Q: A tryptophan sits on a strand of the target, with lysine-bearing loops nearby. The protein is an invasion associated locus B family protein from a Rhodospirillaceae bacterium, and the binder is a nanobody, numbered sequentially along its chain.

Target: MLMKILHHFMYSVVFGLYAAPSFAATTTHGDWLAYAQKENGNQACIMSGEPSKSAGKYTKRGQVYLIISHRPSEQRYNEISFQAGYTLKKNSTVLAIIDGKNKFSLQSNKGHAWTIDADTDAAMIKALRSGTTLVIKGVSSRGTATTDTFSLKGFTAAVKSINKTCKVK

Starting binder: QVQLVESGGGLVQSGDSLRLSCTASGRRISDFDMGWYRQAPGKRRELVADIYTDGSTDYADSVKGRFTISRDNTKDTVYLQMNSLKPEDTAVYYCNAYSSDTFEPYWGKGTQVTVSS

Predicted starting complex, target first:
Amino acid sequence: MLMKILHHFMYSVVFGLYAAPSFAATTTHGDWLAYAQKENGNQACIMSGEPSKSAGKYTKRGQVYLIISHRPSEQRYNEISFQAGYTLKKNSTVLAIIDGKNKFSLQSNKGHAWTIDADTDAAMIKALRSGTTLVIKGVSSRGTATTDTFSLKGFTAAVKSINKTCKVK
Amino acid sequence: QVQLVESGGGLVQSGDSLRLSCTASGRRISDFDMGWYRQAPGKRRELVADIYTDGSTDYADSVKGRFTISRDNTKDTVYLQMNSLKPEDTAVYYCNAYSSDTFEPYWGKGTQVTVSS
Repeated sequence: MLMKILHHFMYSVVFGLYAAPSFAATTTHGDWLAYAQKENGNQACIMSGEPSKSAGKYTKRGQVYLIISHRPSEQRYNEISFQAGYTLKKNSTVLAIIDGKNKFSLQSNKGHAWTIDADTDAAMIKALRSGTTLVIKGVSSRGTATTDTFSLKGFTAAVKSINKTCKVK
Repeated sequence: QVQLVESGGGLVQSGDSLRLSCTASGRRISDFDMGWYRQAPGKRRELVADIYTDGSTDYADSVKGRFTISRDNTKDTVYLQMNSLKPEDTAVYYCNAYSSDTFEPYWGKGTQVTVSS
């Protein structure tokens, strides 16, 4: 479910003179990015963060993100996606722990993990907004355990930014 | 970078068949494990069927025997044949491409399937 940051820019560049991109601006809120983009003519509002620390006995790993998104035209709001940077063990549970106590289970699916439903997404975002540190624990298809630590500095500001842009109450 | 476009959704009656298609551009699907997922209102996206680069397949229990995933690597297209459709199959269906080499997933925009009784 990862929306790659790589496709949020379309702009013209001319020597010594630039036409500004017509994208909504990317804003930084502590350790979180917030931006909007068009997907087949429809607005999507996205925030993402990368771990501040990653641990595990892996030799190769792709990019690791936690992403929250809104797609109002599809009535999809507050969708949380964890991109693990490896293939998760089939049928495993990815555990998200906020400040060492608030725990959420994410369902693994290949290289990503999601909560079970929209109510759980909303509850997890509420916990993240009041938290300081998020730890996500997963296990690879080869049995390698990982622990990824995210700073929640700026998380609430990023949520407010994407809510405002996508007109989410 | 790969773009996925689904087609073939629509409104059908219980017991009908539909065939969904997902066409890739930018990269060849021969490099990807391909899949179909669905999301019903108020629920999270769930796996329907996978087809791996070696041609092997996996299905959700709820669709086994009714749905068939296939791929045509020469056309960069993956298909989902849906037979004996039920109202509970009503959802937006999404195509997925996954590279086990780079661990990068790609998603289509989805196509609506609505099954009335």

What kind of evidence describes this pair?

A: Both the complexes and the binding outcomes drawn from them are computed predictions, with nothing measured.

Q: Does p.Asp101Asn, in CDR3, make a better or a worse predicted binder?

A: A worse one. Binder Asp101 hydrogen-bonds through its backbone to target Lys60, and the variant has no reliable pose. Asparagine has the same backbone, so the loss of negative charge near that lysine may be the cause.

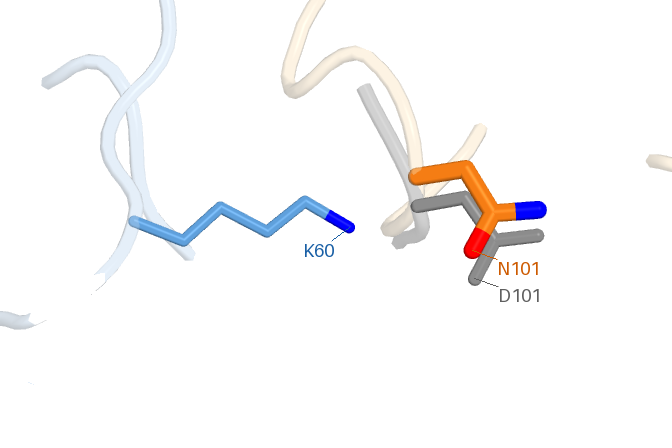
The p.Asp101Asn substitution on the parent pose beside target Lys60, with the old side chain gray, the new one orange and target residues blue. Each close-up shows one of several predicted models, with close polar atoms joined by dashes; the description keeps to bonds found in a majority of the models.

Q: Is the target expected to be bound less tightly after p.Pro105Ala, in CDR3?

A: No, far more tightly, and this becomes the parent sequence. Proline rests against target Gln83 and His112, whereas alanine only grazes His112. Elsewhere, binder Gly42 and Arg44 gain backbone-to-backbone hydrogen bonds with target Ala118 and Ile116, respectively, and Arg44 also meets target Thr115. Removing the rigid ring may let the framework settle closer.

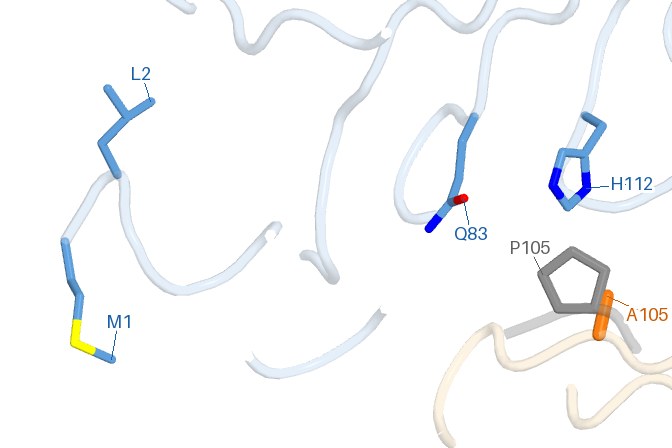
The p.Pro105Ala substitution with target Gln83 and His112.

Q: Does the CDR3 variant p.Phe103Pro retain less predicted affinity than the parent sequence?

A: Yes, far less. The phenylalanine lies against target Lys60, Arg61, Gly85 and Tyr86, and with proline no convincing complex emerges. Proline both removes the aromatic surface and constrains the backbone, and either could hurt.

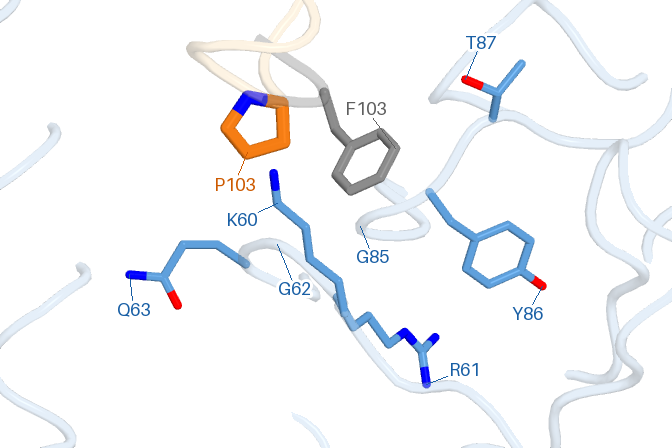
The p.Phe103Pro substitution on the parent pose, with target Lys60, Arg61, Gly85 and Tyr86.

Q: Is the modelled binder better or worse with p.Ser100Glu/p.Glu104Leu, both in CDR3?

A: Better, and both join the parent sequence. Binder Ser100 only brushes target Thr87, while the longer glutamate hydrogen-bonds to it. Binder Glu104 has no lasting contact, and leucine there lightly touches target Gln83. The new bond is a plausible contributor, but neither substitution can be credited alone.

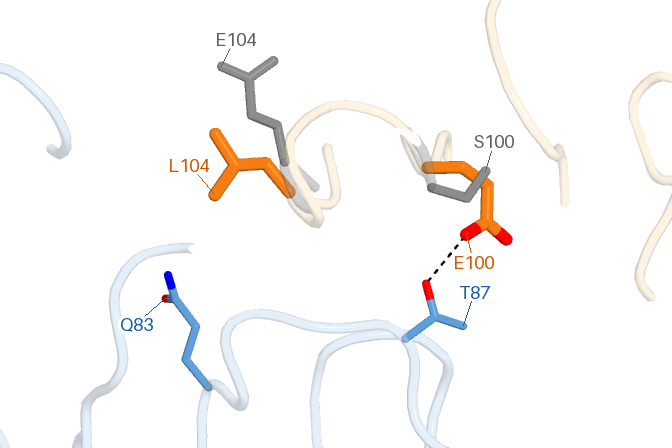
The p.Ser100Glu/p.Glu104Leu pair with target Gln83 and Thr87.

Q: Does predicted binding loosen after p.Asp50Tyr/p.Tyr98Leu, in CDR2 and CDR3?

A: Yes, greatly. In the parent sequence, Asp50 forms a salt bridge with target Lys110, while Tyr98 hydrogen-bonds to target Thr87 and lies against Thr87, Lys110 and Gly111. The variant cannot be placed with confidence. It gives up a charge and a hydroxyl-bearing ring around the same lysine, so the blame cannot be divided.

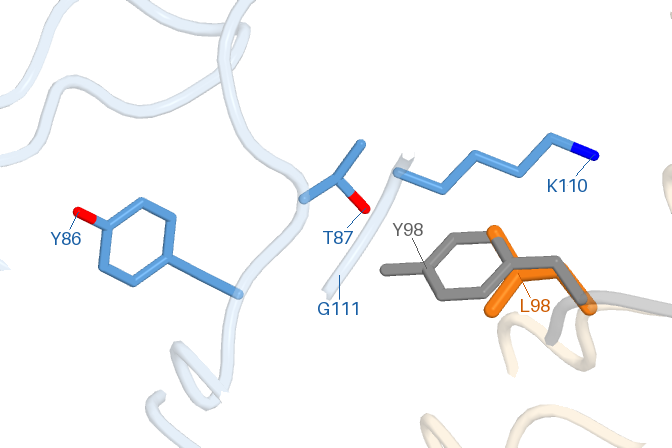
The p.Tyr98Leu substitution on the parent pose, with target Tyr86, Thr87, Lys110 and Gly111.

Q: Does p.Asn96Asp/p.Tyr106Trp, within CDR3, leave less computed affinity?

A: No, about the same, so the parent sequence stays. At binder position 96, a hydrogen bond to target Lys110 becomes a salt bridge, and neither aromatic residue at 106 keeps a steady contact. Binder Arg44 also trades some contacts for others. The cost of stripping water from a new charge may offset its attraction.

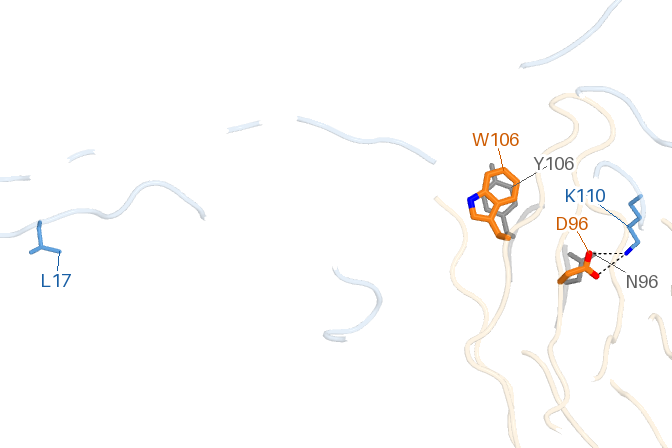
The p.Asn96Asp/p.Tyr106Trp pair with target Leu17 and Lys110.

Q: Do the predictions make p.Glu100Gly/p.Phe103Tyr, also in CDR3, a better or a worse design?

A: A far worse one. It has no dependable pose, whereas in the parent sequence Glu100 bonds to target Thr87 and Phe103 sits against target Lys60, Gly85 and Tyr86. Glycine removes a side chain and frees the backbone, and tyrosine adds a hydroxyl. This design alone cannot say which matters.

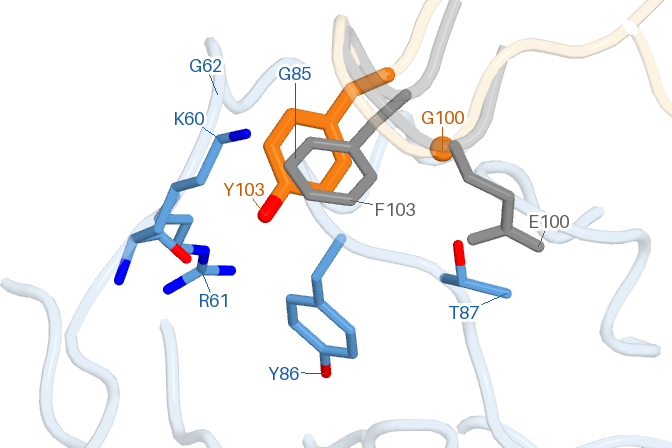
The p.Glu100Gly/p.Phe103Tyr pair on the parent pose, with target Lys60, Gly85, Tyr86 and Thr87.

Q: Is the target predicted to be held less tightly with p.Phe103Tyr alone?

A: No, about equally tightly, and the parent sequence keeps phenylalanine. Both rings cover target Lys60, Gly85 and Tyr86, so the hydroxyl appears tolerated. That points to binder Gly100 in the preceding design, at least alongside tyrosine. Since serine at 100 supports a pose without the hydrogen bond, excess loop flexibility is a reasonable suspect.

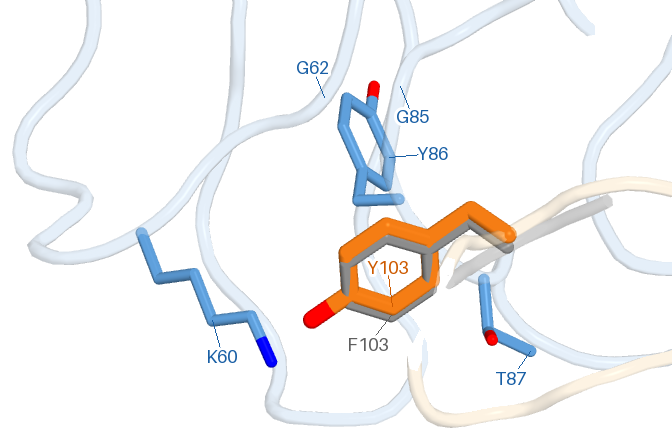
The p.Phe103Tyr substitution with target Lys60, Gly85 and Tyr86.

Q: Does p.Asp33Gln/p.Tyr52Val, in CDR1 and CDR2, retain less modelled affinity?

A: No, roughly as much, and it is not carried forward. Binder Gln33 leans on target Lys110, which aspartate hardly reaches, while Val52 loses the tyrosine's faint contact with target Lys90. Both positions may be peripheral, or two small effects may cancel.

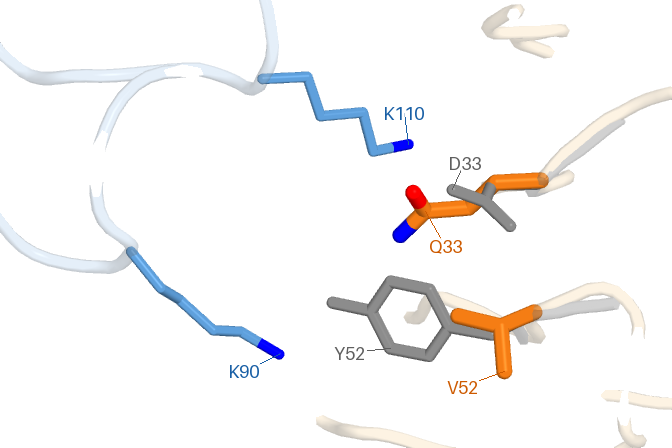
The p.Asp33Gln/p.Tyr52Val pair with target Lys90 and Lys110.

Q: Does p.Asp50Gln, in CDR2, improve or worsen predicted binding?

A: It worsens it sharply. The salt bridge to target Lys110 dwindles to a glancing touch, and the pose shifts. Binder Asn96 loses its bond to that lysine, and binder Arg44 loses contacts with target Ile80 and Trp114. Binder Asp33 picks up a salt bridge to Lys110, but apparently cannot replace the charge at 50.

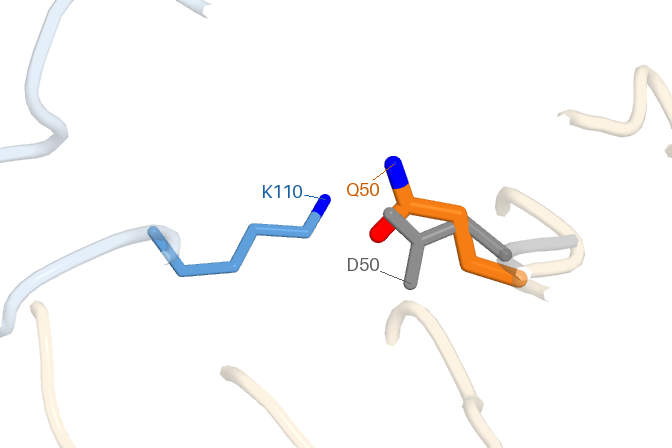
The p.Asp50Gln substitution with target Lys110.

Q: Is a looser hold expected after p.Asp33Glu/p.Asp101Glu, in CDR1 and CDR3?

A: No, a comparable one, leaving the parent sequence unchanged. Binder residue 33 still just skims target Lys110. At binder 101, the backbone bond to target Lys60 fades to a light touch, while binder Asp50 gains a salt bridge with target Lys90. Set beside the asparagine result, this suggests that charge at 101 matters more than that bond, though the paired substitution leaves doubt.

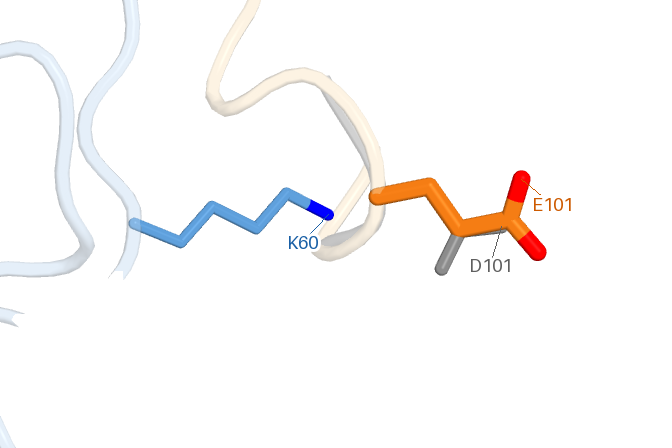
The p.Asp101Glu substitution with target Lys60.

Q: Does the CDR2 variant p.Asp50Glu keep less predicted affinity than the parent sequence?

A: Yes, far less. Glutamate keeps the salt bridge to target Lys110 and adds one to target Lys90. Binder Asp33 also bridges to Lys110, while binder Asn96 loses its bond there. These contacts do not explain so large a drop, though the longer side chain may fit poorly.

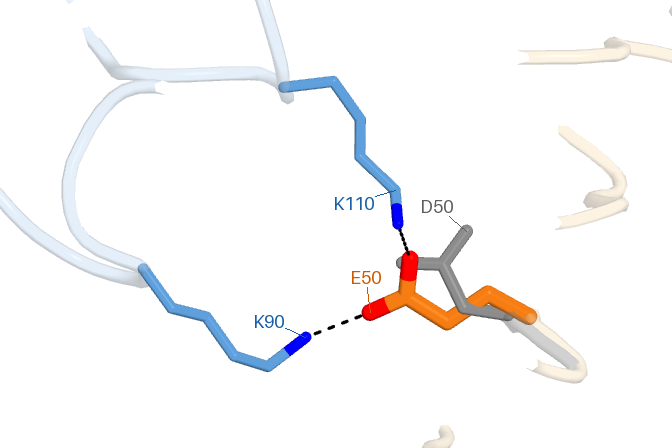
The p.Asp50Glu substitution with target Lys90 and Lys110.

Q: Does p.Tyr98Phe, in CDR3, give a better or a worse computed binder?

A: A much worse one. The ring still rests on target Thr87, Lys110 and Gly111, but the hydrogen bond to Thr87 goes with the hydroxyl. Binder Arg44 also switches its bond from the backbone of target Ile80 to that of Tyr77. The hydroxyl probably anchors the loop in a way that packing alone cannot.

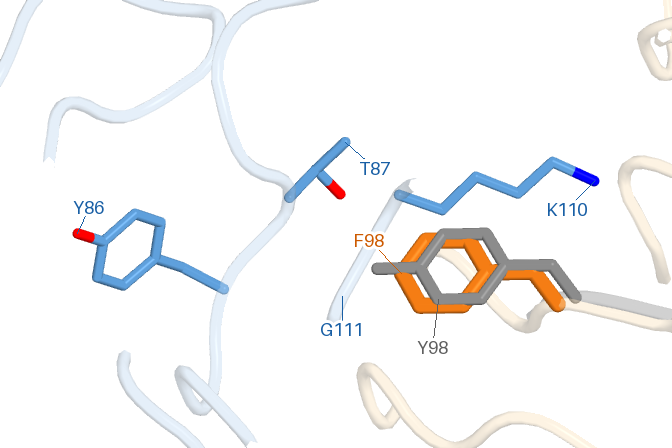
The p.Tyr98Phe substitution with target Tyr86, Thr87, Lys110 and Gly111.

Q: Is the target bound less tightly in the model after p.Tyr52Glu, in CDR2?

A: No, about as tightly, and the parent sequence stands. A marginal contact with target Lys90 gives way to a salt bridge with target Lys110. Binder Asp33 bridges to Lys110 too, while binder Asn96 loses its bond, so the lysine seems to exchange partners without net benefit.

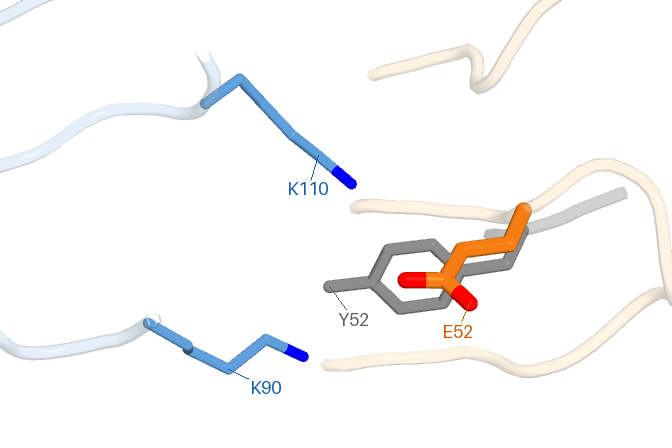
The p.Tyr52Glu substitution with target Lys90 and Lys110.

Q: Does p.Phe103Gln, in CDR3, retain less predicted affinity?

A: Yes, less. Glutamine keeps contact with target Tyr86 but gives up Lys60 and Gly85, and binder Asn96 loses its bond to target Lys110. A flexible polar chain probably covers this patch less well than a flat ring.

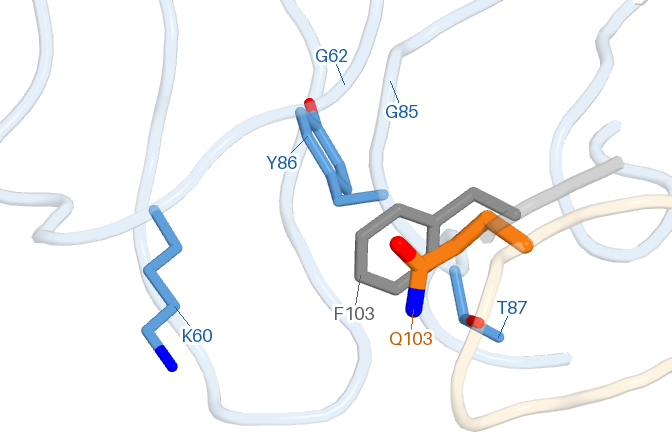
The p.Phe103Gln substitution with target Lys60, Gly85 and Tyr86.

Q: Is the predicted binder better or worse with p.Phe103Ser?

A: Far worse. Serine still meets target Gly85 and Tyr86 but not Lys60. The pose shifts, and binder Arg44 loses its backbone pairing with target Ile116, suggesting that the ring helps position the whole nanobody.

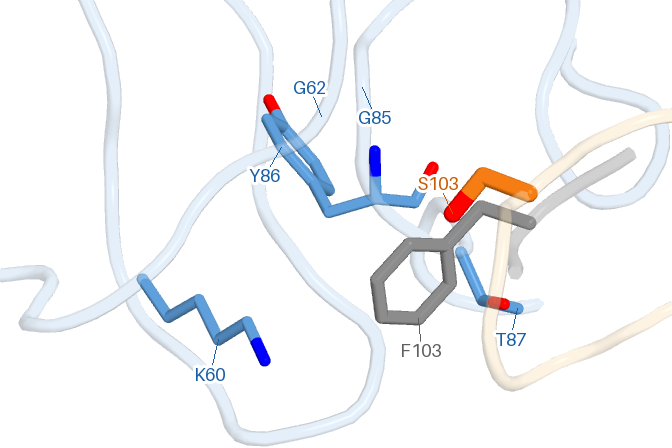
The p.Phe103Ser substitution with target Lys60, Gly85 and Tyr86.

Q: Which design comes out best overall?

A: The one carrying p.Ser100Glu/p.Glu104Leu/p.Pro105Ala, which has a confidently modelled interface and is predicted to bind far better than the starting binder.

Its sequence: QVQLVESGGGLVQSGDSLRLSCTASGRRISDFDMGWYRQAPGKRRELVADIYTDGSTDYADSVKGRFTISRDNTKDTVYLQMNSLKPEDTAVYYCNAYSEDTFLAYWGKGTQVTVSS

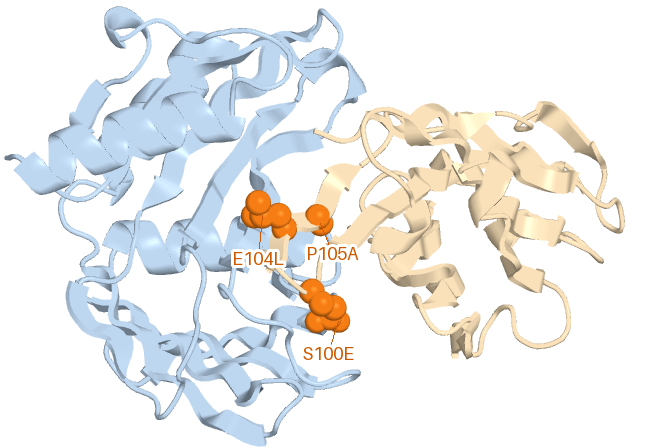
The whole final complex, with the target pale blue, the binder pale orange and the side chains changed by p.Ser100Glu/p.Glu104Leu/p.Pro105Ala as orange spheres.

Q: What does this target want from a binder?

A: The predictions favor a short acid, aspartate, at binder position 50 facing target Lys110, and a tyrosine at 98 to hydrogen-bond with target Thr87. They favor phenylalanine or tyrosine at binder 103, against target Lys60, Gly85 and Tyr86. Around that ring, they prefer alanine to proline at 105, Glu100 together with Leu104, and probably an acid at 101.

The framework supplies the other part of the modelled interface, though no substitution tests it. Binder Tyr37, Arg44, Arg45 and Trp107 surround target Trp114, and Arg44 forms salt bridges with target Glu79 and Asp121.

The predictions argue against lengthening or neutralizing binder Asp50, removing the hydroxyl at 98, losing the aromatic ring at 103 and, probably, placing glycine at 100. Extra acids around target Lys110 bring no predicted gain, so the placement of a charge appears to matter more than the number of salt bridges.